Mutations in a minibinder against a DinB family protein

The target was a DinB family protein from Chitinophagaceae.

Target sequence: MITPVLIQLFEEGLTKLTGEITAYPDDASLWVTKEGINNPGGNLCLHLTGNLQHFLGAVLNDSGYVRNRDAEFKVKNIVKAKLLNEIEETKTAVKDTLEQVSRKVLDKTYPLPINGEMVNTEYFLVYLLAHLNYHIGQINYHRRLVAQVPA

Starting binder sequence: QKYSDDEKYIILLALVNILYEAAGFLFGGDSPFFDDFDSFDDDDDFGFYQVKKLIEETLDILR

Here is the predicted structure of the unmutated complex.
Amino acid sequence: MITPVLIQLFEEGLTKLTGEITAYPDDASLWVTKEGINNPGGNLCLHLTGNLQHFLGAVLNDSGYVRNRDAEFKVKNIVKAKLLNEIEETKTAVKDTLEQVSRKVLDKTYPLPINGEMVNTEYFLVYLLAHLNYHIGQINYHRRLVAQVPA
Amino acid sequence: QKYSDDEKYIILLALVNILYEAAGFLFGGDSPFFDDFDSFDDDDDFGFYQVKKLIEETLDILR
């Protein structure tokens, strides 16, 4: 089963996300907006944690997590320490979910339509990993940009 | 059976990095794969289907 490999790759990705958030110069820099940059790193971090806690924890493990996607992009000025705690909660949710996912669950259609389409669950787990990696890249560039330019 | 866990790790890691680079390279710096605010819930059908196809073919190899 690919599940042990996915657990390792998600743990490594979320650890990298912790490193990126930690490396911001201060709490305010997480929320700096610039023309041509749609989302600051703070919002992208909230988006990743909300996304994974929802699509893995809530949908596949009945965690009780209730996602507010609009708040992920509208909320500002969350302190760095709170974001780091959200990442740790997300690591737990991902690990607990993937440890109980069986081959039968992986072979089934994912319970929710994704972009208007019914998709295989195993496919969607790999998609979520790629989505994590993609937004980490955007966070890295936002961090490097704001570290060089005053807010 | 066909691949060890270490080999699956390398293949999946490579896939994820290829999708990231392809998003930047093939689409001129804008990524229809992982665009702003859940591009997969929006109108970006081309990027979604290309990512989906590549992931599915990789999983078929690993199964």

All complexes were modeled, and all binding outcomes were predicted from them rather than measured.

(1) Glutamine in place of both Phe37 and Asp41 of the binder was predicted to boost binding, and this variant became the incumbent. In the binder's loop, Phe37 had only grazed target Arg69, Gln37 remained peripheral, and position 41 had no steady partner before or after. Binder Phe33, however, took over target Ala130 and His131 from Phe34, so the benefit may have come from a rearranged loop.

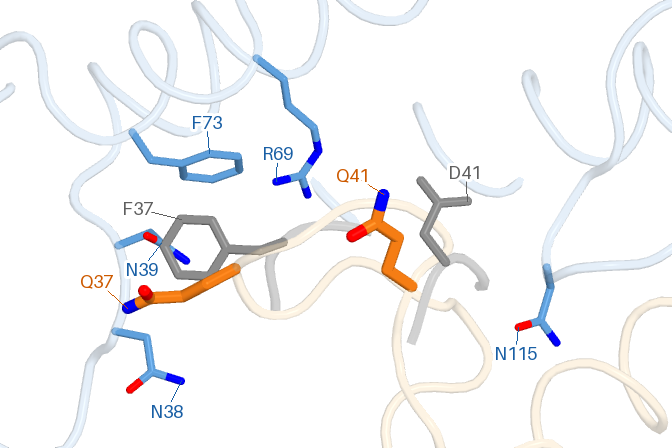
Glutamine in place of binder Phe37 and Asp41, with old side chains gray, new ones orange, and target residues including Asn39, Arg69 and Phe73 blue. The close-ups each come from a single predicted structure, whose polar contacts are dashed; the discussion ignores those that don't recur across predictions.

(2) Leucine in place of binder Val16, glycine in place of Ala23 and tyrosine in place of Phe48 together boosted predicted binding and were kept. In a shifted pose, Leu16 on the first helix retained target Leu129, Ala130 and Asn133 and also reached Leu9, plausibly filling this largely nonpolar patch better. Gly23 skimmed the target, while Tyr48 on the second helix kept target Asn115 and Tyr127 but lost Ile114. No single mutation could be credited.

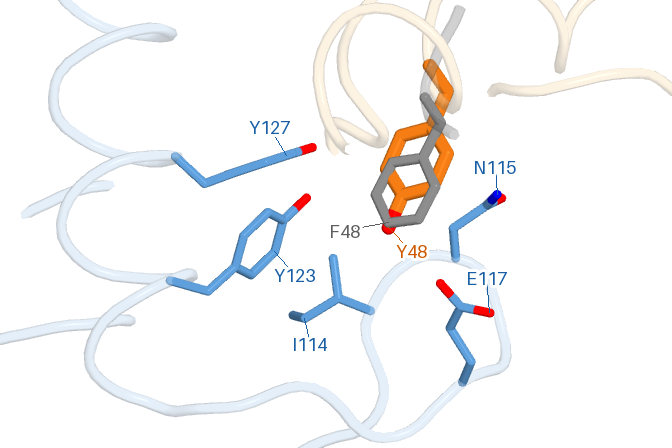
Tyrosine in place of binder Phe48, with target Ile114, Asn115, Glu117 and Tyr127.

(3) With phenylalanine in place of binder Leu12 and isoleucine in place of Lys52, binding was predicted to diminish sharply, and the incumbent stood. Leu12 had rested against target Ile2 and Leu9, and Lys52 had formed a salt bridge with target Glu117. The variant could not be placed reliably. The ring may have crowded the nonpolar patch, and isoleucine could not supply the charge.

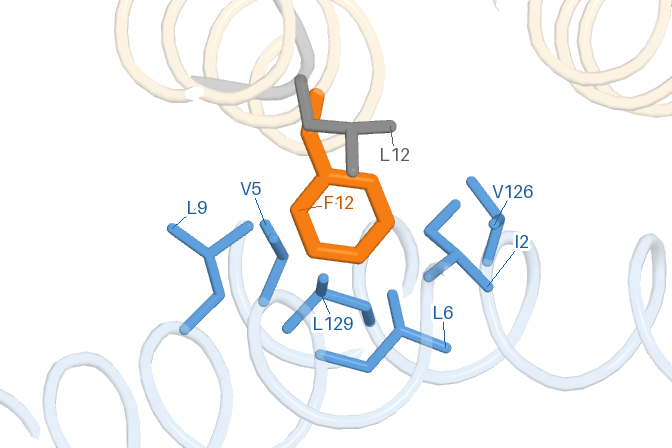
Phenylalanine in place of binder Leu12, with target Ile2, Leu9 and Val126.

(4) Methionine in place of both Leu13 and Phe34 of the binder, with histidine in place of Asp30, left predicted binding about the same and was not adopted. Met13 settled against target Leu9, but His30 lost the hydrogen bond to target Asn38. Met34 exchanged the ring's packing around target Ala130 and His131 for contact with target Asn115 and a backbone hydrogen bond to Tyr127. Gains and losses may have cancelled.

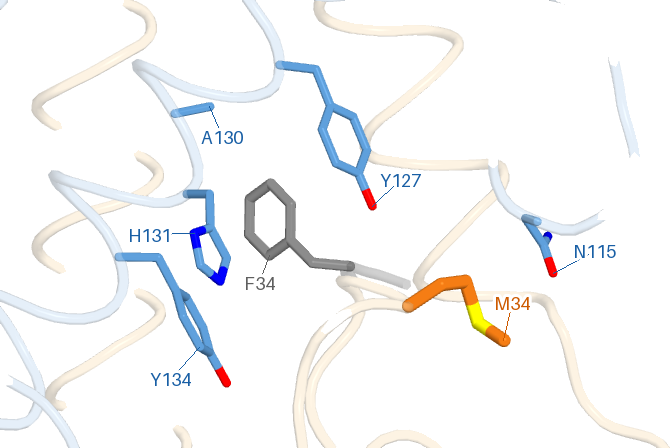
Methionine in place of binder Phe34, with target Asn115, Tyr127 and His131.

(5) Alanine in place of binder Asp5 and Leu12, with aspartate in place of Tyr48, was predicted to diminish binding greatly and was discarded. No dependable pose emerged. The alanines probably left target Ile2, Val5 and Leu9 less covered, while Asp48 removed a ring from target Tyr127 and may have been repelled by target Glu117.

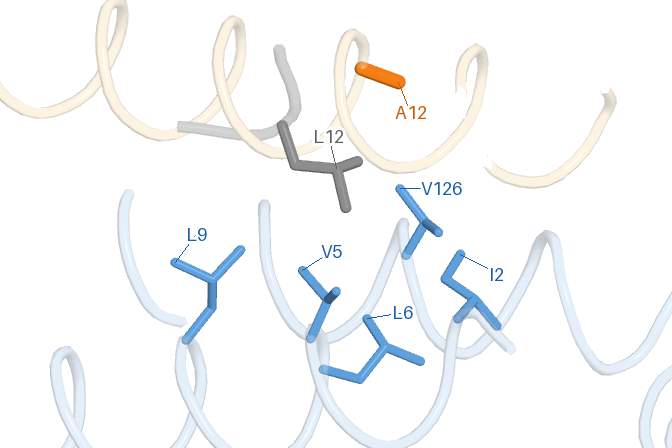
Alanine in place of binder Leu12, with target Ile2, Val5 and Leu9.

(6) A single mutation, aspartate in place of binder Leu26, was predicted to boost binding and gave the new incumbent. At the end of the first helix, leucine had merely brushed target Tyr134 and Gln138. Aspartate formed a hydrogen bond to that tyrosine, and its backbone formed one to the glutamine. An acceptor apparently suited the tyrosine hydroxyl better than a hydrocarbon did. Binder Pro32 also came to rest on target Tyr134.

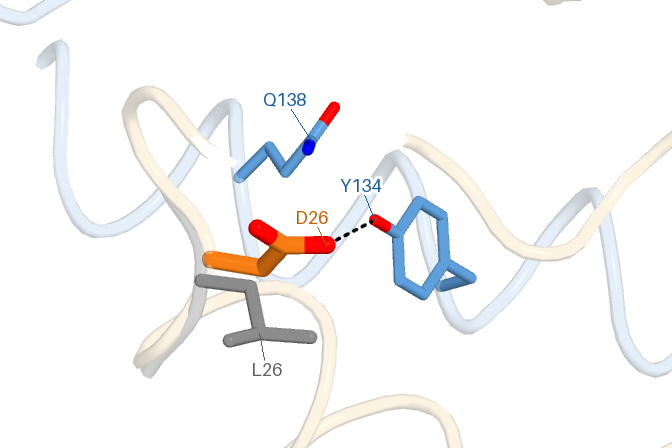
Aspartate in place of binder Leu26, with target Tyr134 and Gln138.

(7) Methionine in place of binder Asp26, histidine in place of Phe33 and serine in place of Gln37 diminished predicted binding, so none was kept. Met26 lost the hydrogen bonds to target Tyr134 and Gln138. Phe33 had lain across target Tyr127, Ala130, His131 and Tyr134, whereas the more polar histidine found no lasting contact. Either loss probably mattered more than the change at peripheral position 37.

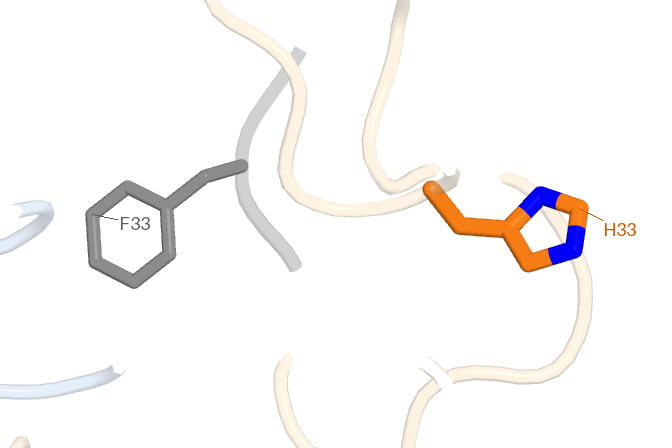
Close-up of histidine in place of binder Phe33.

(8) This variant carried methionine in place of binder Asp26, alanine in place of Ile55 and histidine in place of Arg63. It was predicted to diminish binding severely and was dropped. The pose moved, and Met26 lay against target Tyr134 without hydrogen bonding. On the second helix, Ala55 no longer reached target Tyr123, and the terminal His63 made a hydrogen bond to target Glu122 instead of a salt bridge. These separate losses may have compounded.

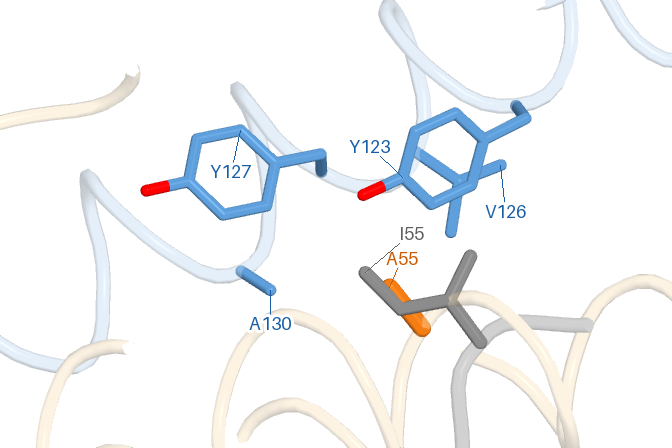
Alanine in place of binder Ile55, with target Tyr123, Val126 and Tyr127.

(9) Asparagine in place of binder Tyr9, with tryptophan in place of both Ser31 and Ser39, was predicted to diminish binding, leaving the incumbent unchanged. Tyr9 had stretched along target Val5, Gln8 and Leu9 and hydrogen-bonded to Glu12, a reach that asparagine seemed too short to match. Trp31 lost serine's contact with target Tyr134, and Trp39 made only glancing contacts despite its size.

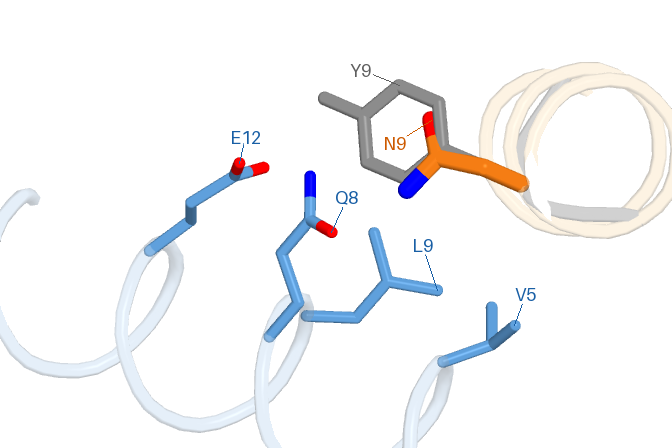
Asparagine in place of binder Tyr9, with target Val5, Gln8, Leu9 and Glu12.

(10) With methionine in place of binder Gly24, lysine in place of Asp30 and alanine in place of Phe33, predicted binding diminished, and the variant was set aside. Met24 leaned on target Gly137, but neither Lys30 nor Ala33 engaged the target steadily. Removing the ring that had covered target Ala130 and its aromatic neighbors was a likely cause, consistent with variant 7.

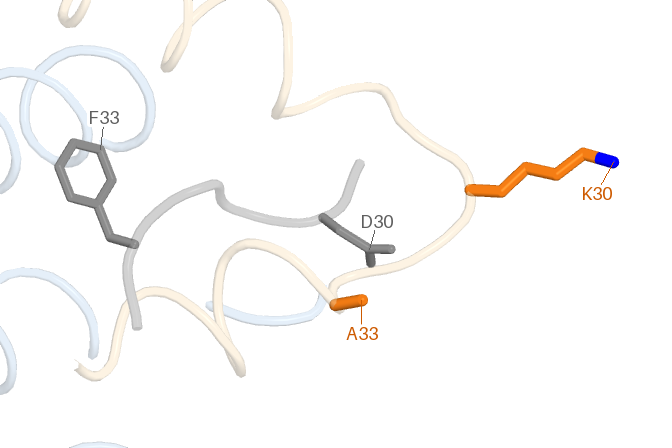
Close-up of alanine in place of binder Phe33 and lysine in place of Asp30.

(11) Threonine in place of binder Tyr20, arginine in place of Ser39 and serine in place of Tyr48 were predicted to diminish binding and were not retained. In an altered pose, Thr20 hydrogen-bonded to the backbone of target Asn133 but gave up target Lys16, Ile136, Gly137 and Asn140. Ser48 lost target Asn115, Glu117 and Tyr127. New contacts, including Arg39 against target Phe73, apparently could not make up for the missing rings.

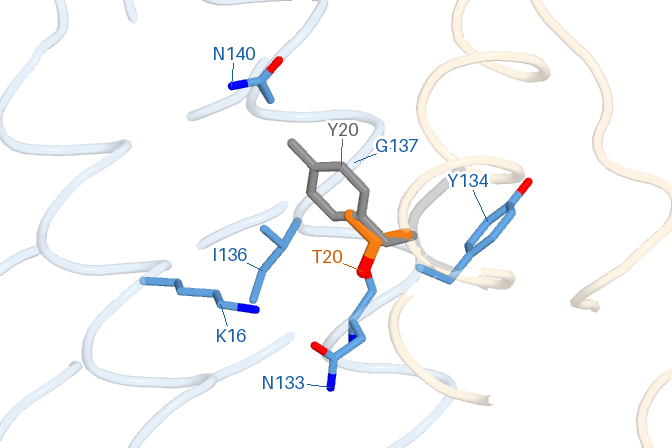
Threonine in place of binder Tyr20, with target Lys16, Asn133, Ile136 and Asn140.

(12) Methionine in place of binder Phe27, glycine in place of Ser39 and asparagine in place of Glu56 were predicted to boost binding, and all passed into the incumbent. Met27 preserved the contact with target Tyr141 and the backbone pairing with Asn38, and added target Ile37, Gln138 and His142. Its flexible chain may have fitted there better than a rigid ring, although it was not tested alone. Gly39 had no steady partner, Asn56 stayed on target Tyr123, and binder Asp45 gained a hydrogen bond to target Asn115.

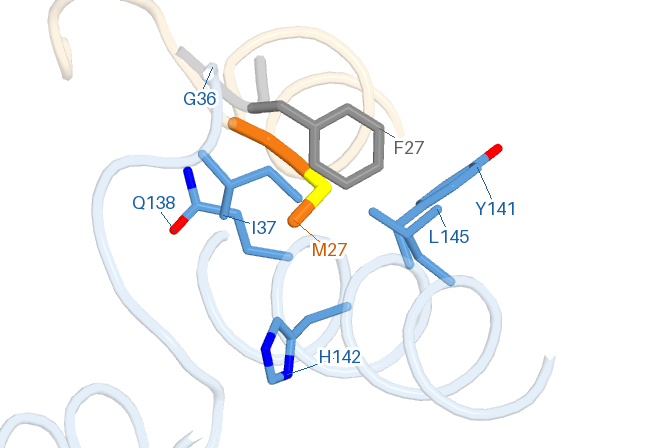
Methionine in place of binder Phe27, with target Ile37, Gln138, Tyr141 and His142.

(13) Leucine in place of binder Phe33 and arginine in place of Tyr49 diminished predicted binding, and the incumbent remained. Leu33 held target Tyr134 but not Tyr127, Ala130 or His131, and binder Met27 lost its backbone bond to target Asn38. Tyr49 had made only faint contacts, which arginine lost. Hydrophobicity alone thus seemed insufficient at position 33, even with binder Phe34 moving onto part of the vacated surface.

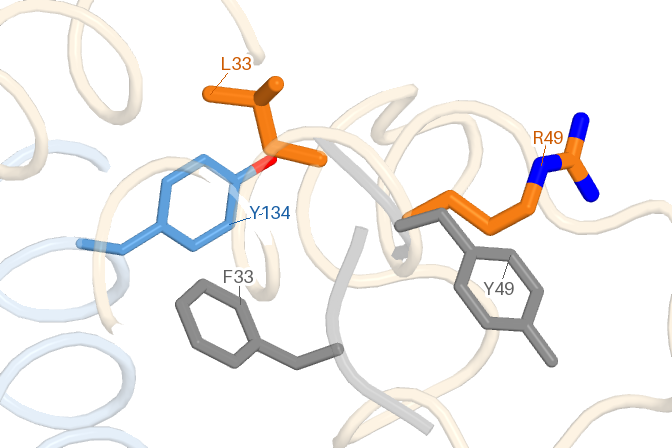
Leucine in place of binder Phe33 and arginine in place of Tyr49, with target Tyr134.

(14) The binder next received arginine in place of Tyr9, tryptophan in place of Phe34 and proline in place of Leu62. Binding was predicted to diminish steeply, and the variant was rejected. Without a trustworthy pose, any explanation was tentative. Phe34 had nestled among target Phe55, Ile114, Asn115, Phe124 and Tyr127, where tryptophan may have been too large. Arg9 removed a ring from target Leu9, and proline could have frayed the binder's second helix.

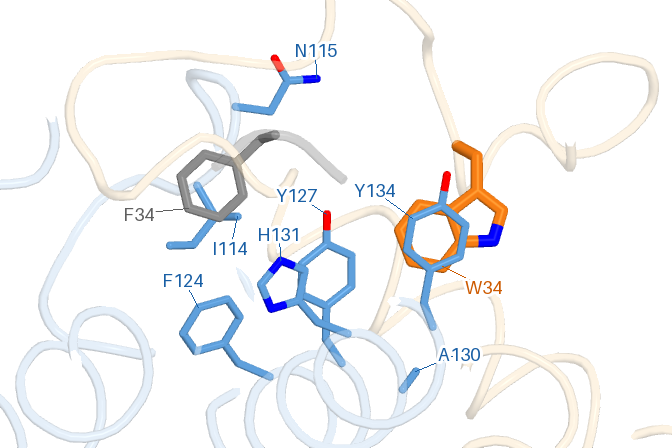
Tryptophan in place of binder Phe34, with target Ile114, Phe124 and Tyr127.

(15) Proline in place of binder Gly23, arginine in place of Met27 and aspartate in place of Phe34 greatly diminished predicted binding and were discarded. Arg27 kept none of methionine's contacts, and Asp34 only brushed target Tyr127. Charged groups are costly to bury and probably suited neither site. Proline may also have distorted the first helix, where binder Leu16 lost target Leu9 and Asn133.

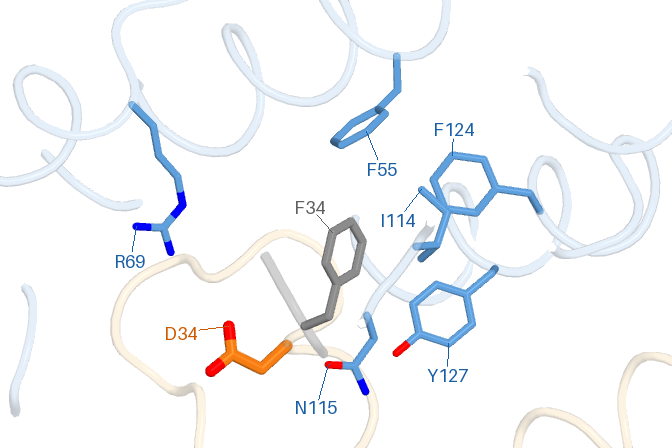
Aspartate in place of binder Phe34, with target Phe55, Ile114, Phe124 and Tyr127.

(16) Phenylalanine in place of binder Leu19, with leucine in place of both Gly28 and Phe33, was predicted to diminish binding strongly and was not carried forward. The complex could not be modeled with confidence. Leu19 had sat against target Ala130 and Tyr134, perhaps without room for a ring. Gly28 had paired backbones with target Gly36, an approach that a side chain might obstruct, and the Phe33 ring was again absent.

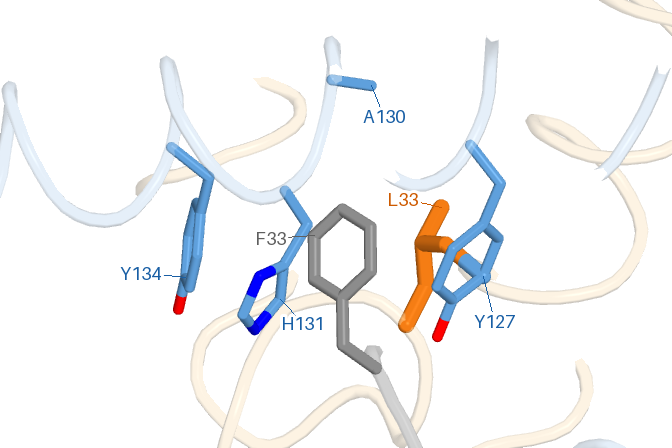
Leucine in place of binder Phe33, with target Tyr127, Ala130, His131 and Tyr134.

(17) With methionine in place of binder Tyr20, histidine in place of Asp36 and glutamine in place of Phe40, predicted binding diminished sharply, so the incumbent stood. Met20 left the site around target Ile136 for Asn133 and Tyr134, and Gln40 lost target Asn115. Asp36 had hydrogen-bonded to target His47, His131 and His135, whereas His36 made only a backbone bond to target Arg69. The histidine cluster plausibly preferred a compact carboxylate.

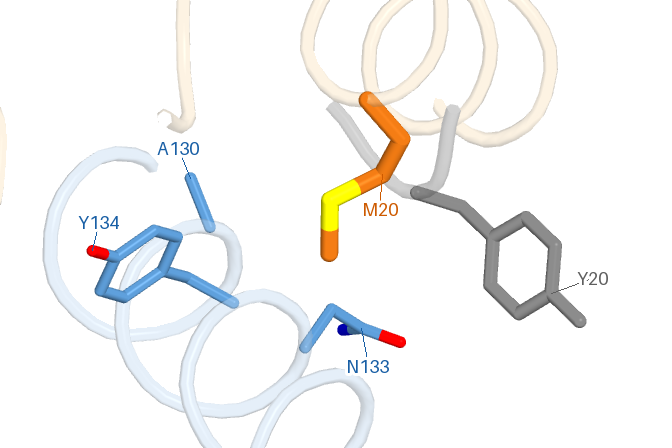
Methionine in place of binder Tyr20, with target Ala130, Asn133 and Tyr134.

(18) Isoleucine in place of binder Gly24, tyrosine in place of Met27 and leucine in place of Phe33 were predicted to diminish binding severely and were dropped. The binder shifted, Ile24 and Tyr27 made no stable contact, and Leu33 only skimmed target Asn115 and Tyr127. Because earlier incumbents had accommodated a ring at position 27, added bulk at position 24, facing target Gly137, may have contributed alongside the loss of Phe33.

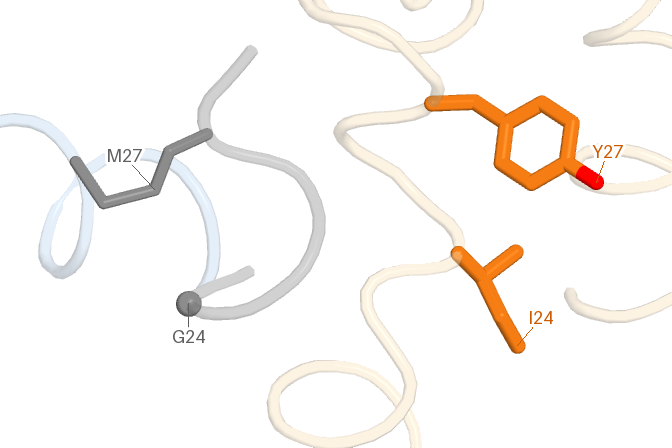
Close-up of tyrosine in place of binder Met27 and isoleucine in place of Gly24.

(19) Valine in place of binder Ser31 was predicted to diminish binding and was not kept. Serine had touched target Tyr134, and valine did not. The effect spread along the binder's loop: Gly29 lost its backbone hydrogen bond to target Asn38, Pro32 left target Tyr134, and Phe33 left target Tyr127. As tryptophan had also lost contact here, this stretch seemed to need a small, unbranched residue.

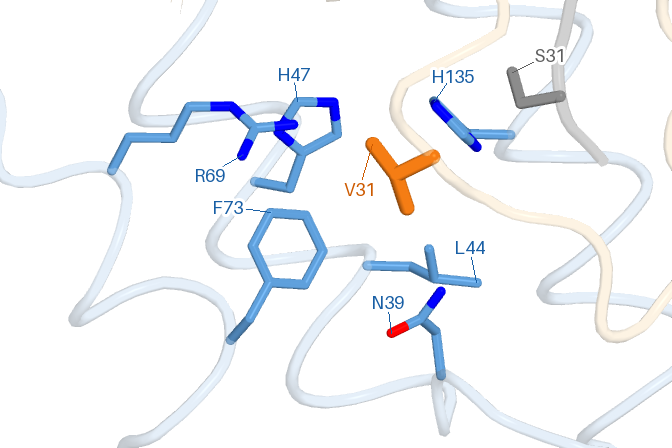
Valine in place of binder Ser31, with target Asn39, His47, Arg69 and His135.

Variant 12 was the best design overall, with a confidently modeled interface and predicted binding far better than at the start. Its accumulated mutations gave the binder Leu16, Gly23, Asp26, Met27, Gln37, Gly39, Gln41, Tyr48 and Asn56.

Final binder sequence: QKYSDDEKYIILLALLNILYEAGGFDMGGDSPFFDDQDGFQDDDDFGYYQVKKLINETLDILR

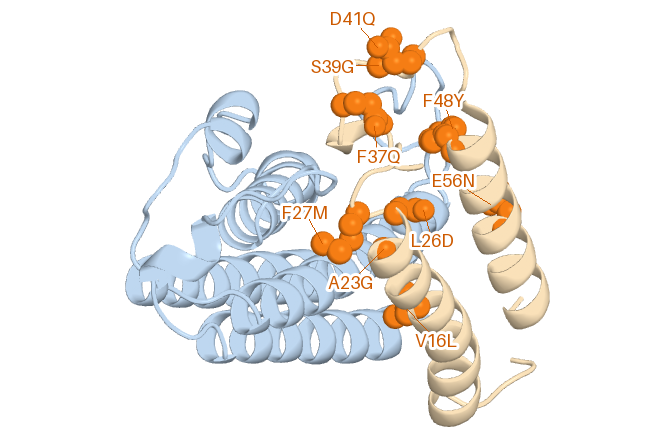
The final complex, with the target pale blue, the binder pale orange and side chains that differ from the start as orange spheres.

On the binder's first helix, the predictions favored leucines at 12, 16 and 19 against the nonpolar surface around target Leu9, Leu129 and Ala130, flanked by tyrosines at 9 and 20. At 26 they favored aspartate, hydrogen-bonded to target Tyr134. On the second helix and tail, they favored Tyr48 and Ile55 against target Tyr127, with Lys52 and Arg63 opposite target Glu117 and Glu122.

In the binder's loop, the predictions favored a flexible, nonpolar Met27 by target Tyr141, small residues at 28 and 31, and phenylalanines at 33 and 34 around target Tyr127. Acidic residues completed the modeled interface, with Asp36 at the target's histidine cluster and Asp35 and Asp38 at target Arg69. Only positions 26 and 31 were mutated alone, so the other preferences were inferred from combinations and contacts. The predictions argued against shrinking well-packed side chains, charging positions 27 and 34, removing salt bridges, and adding bulk at 24, 28 or 31.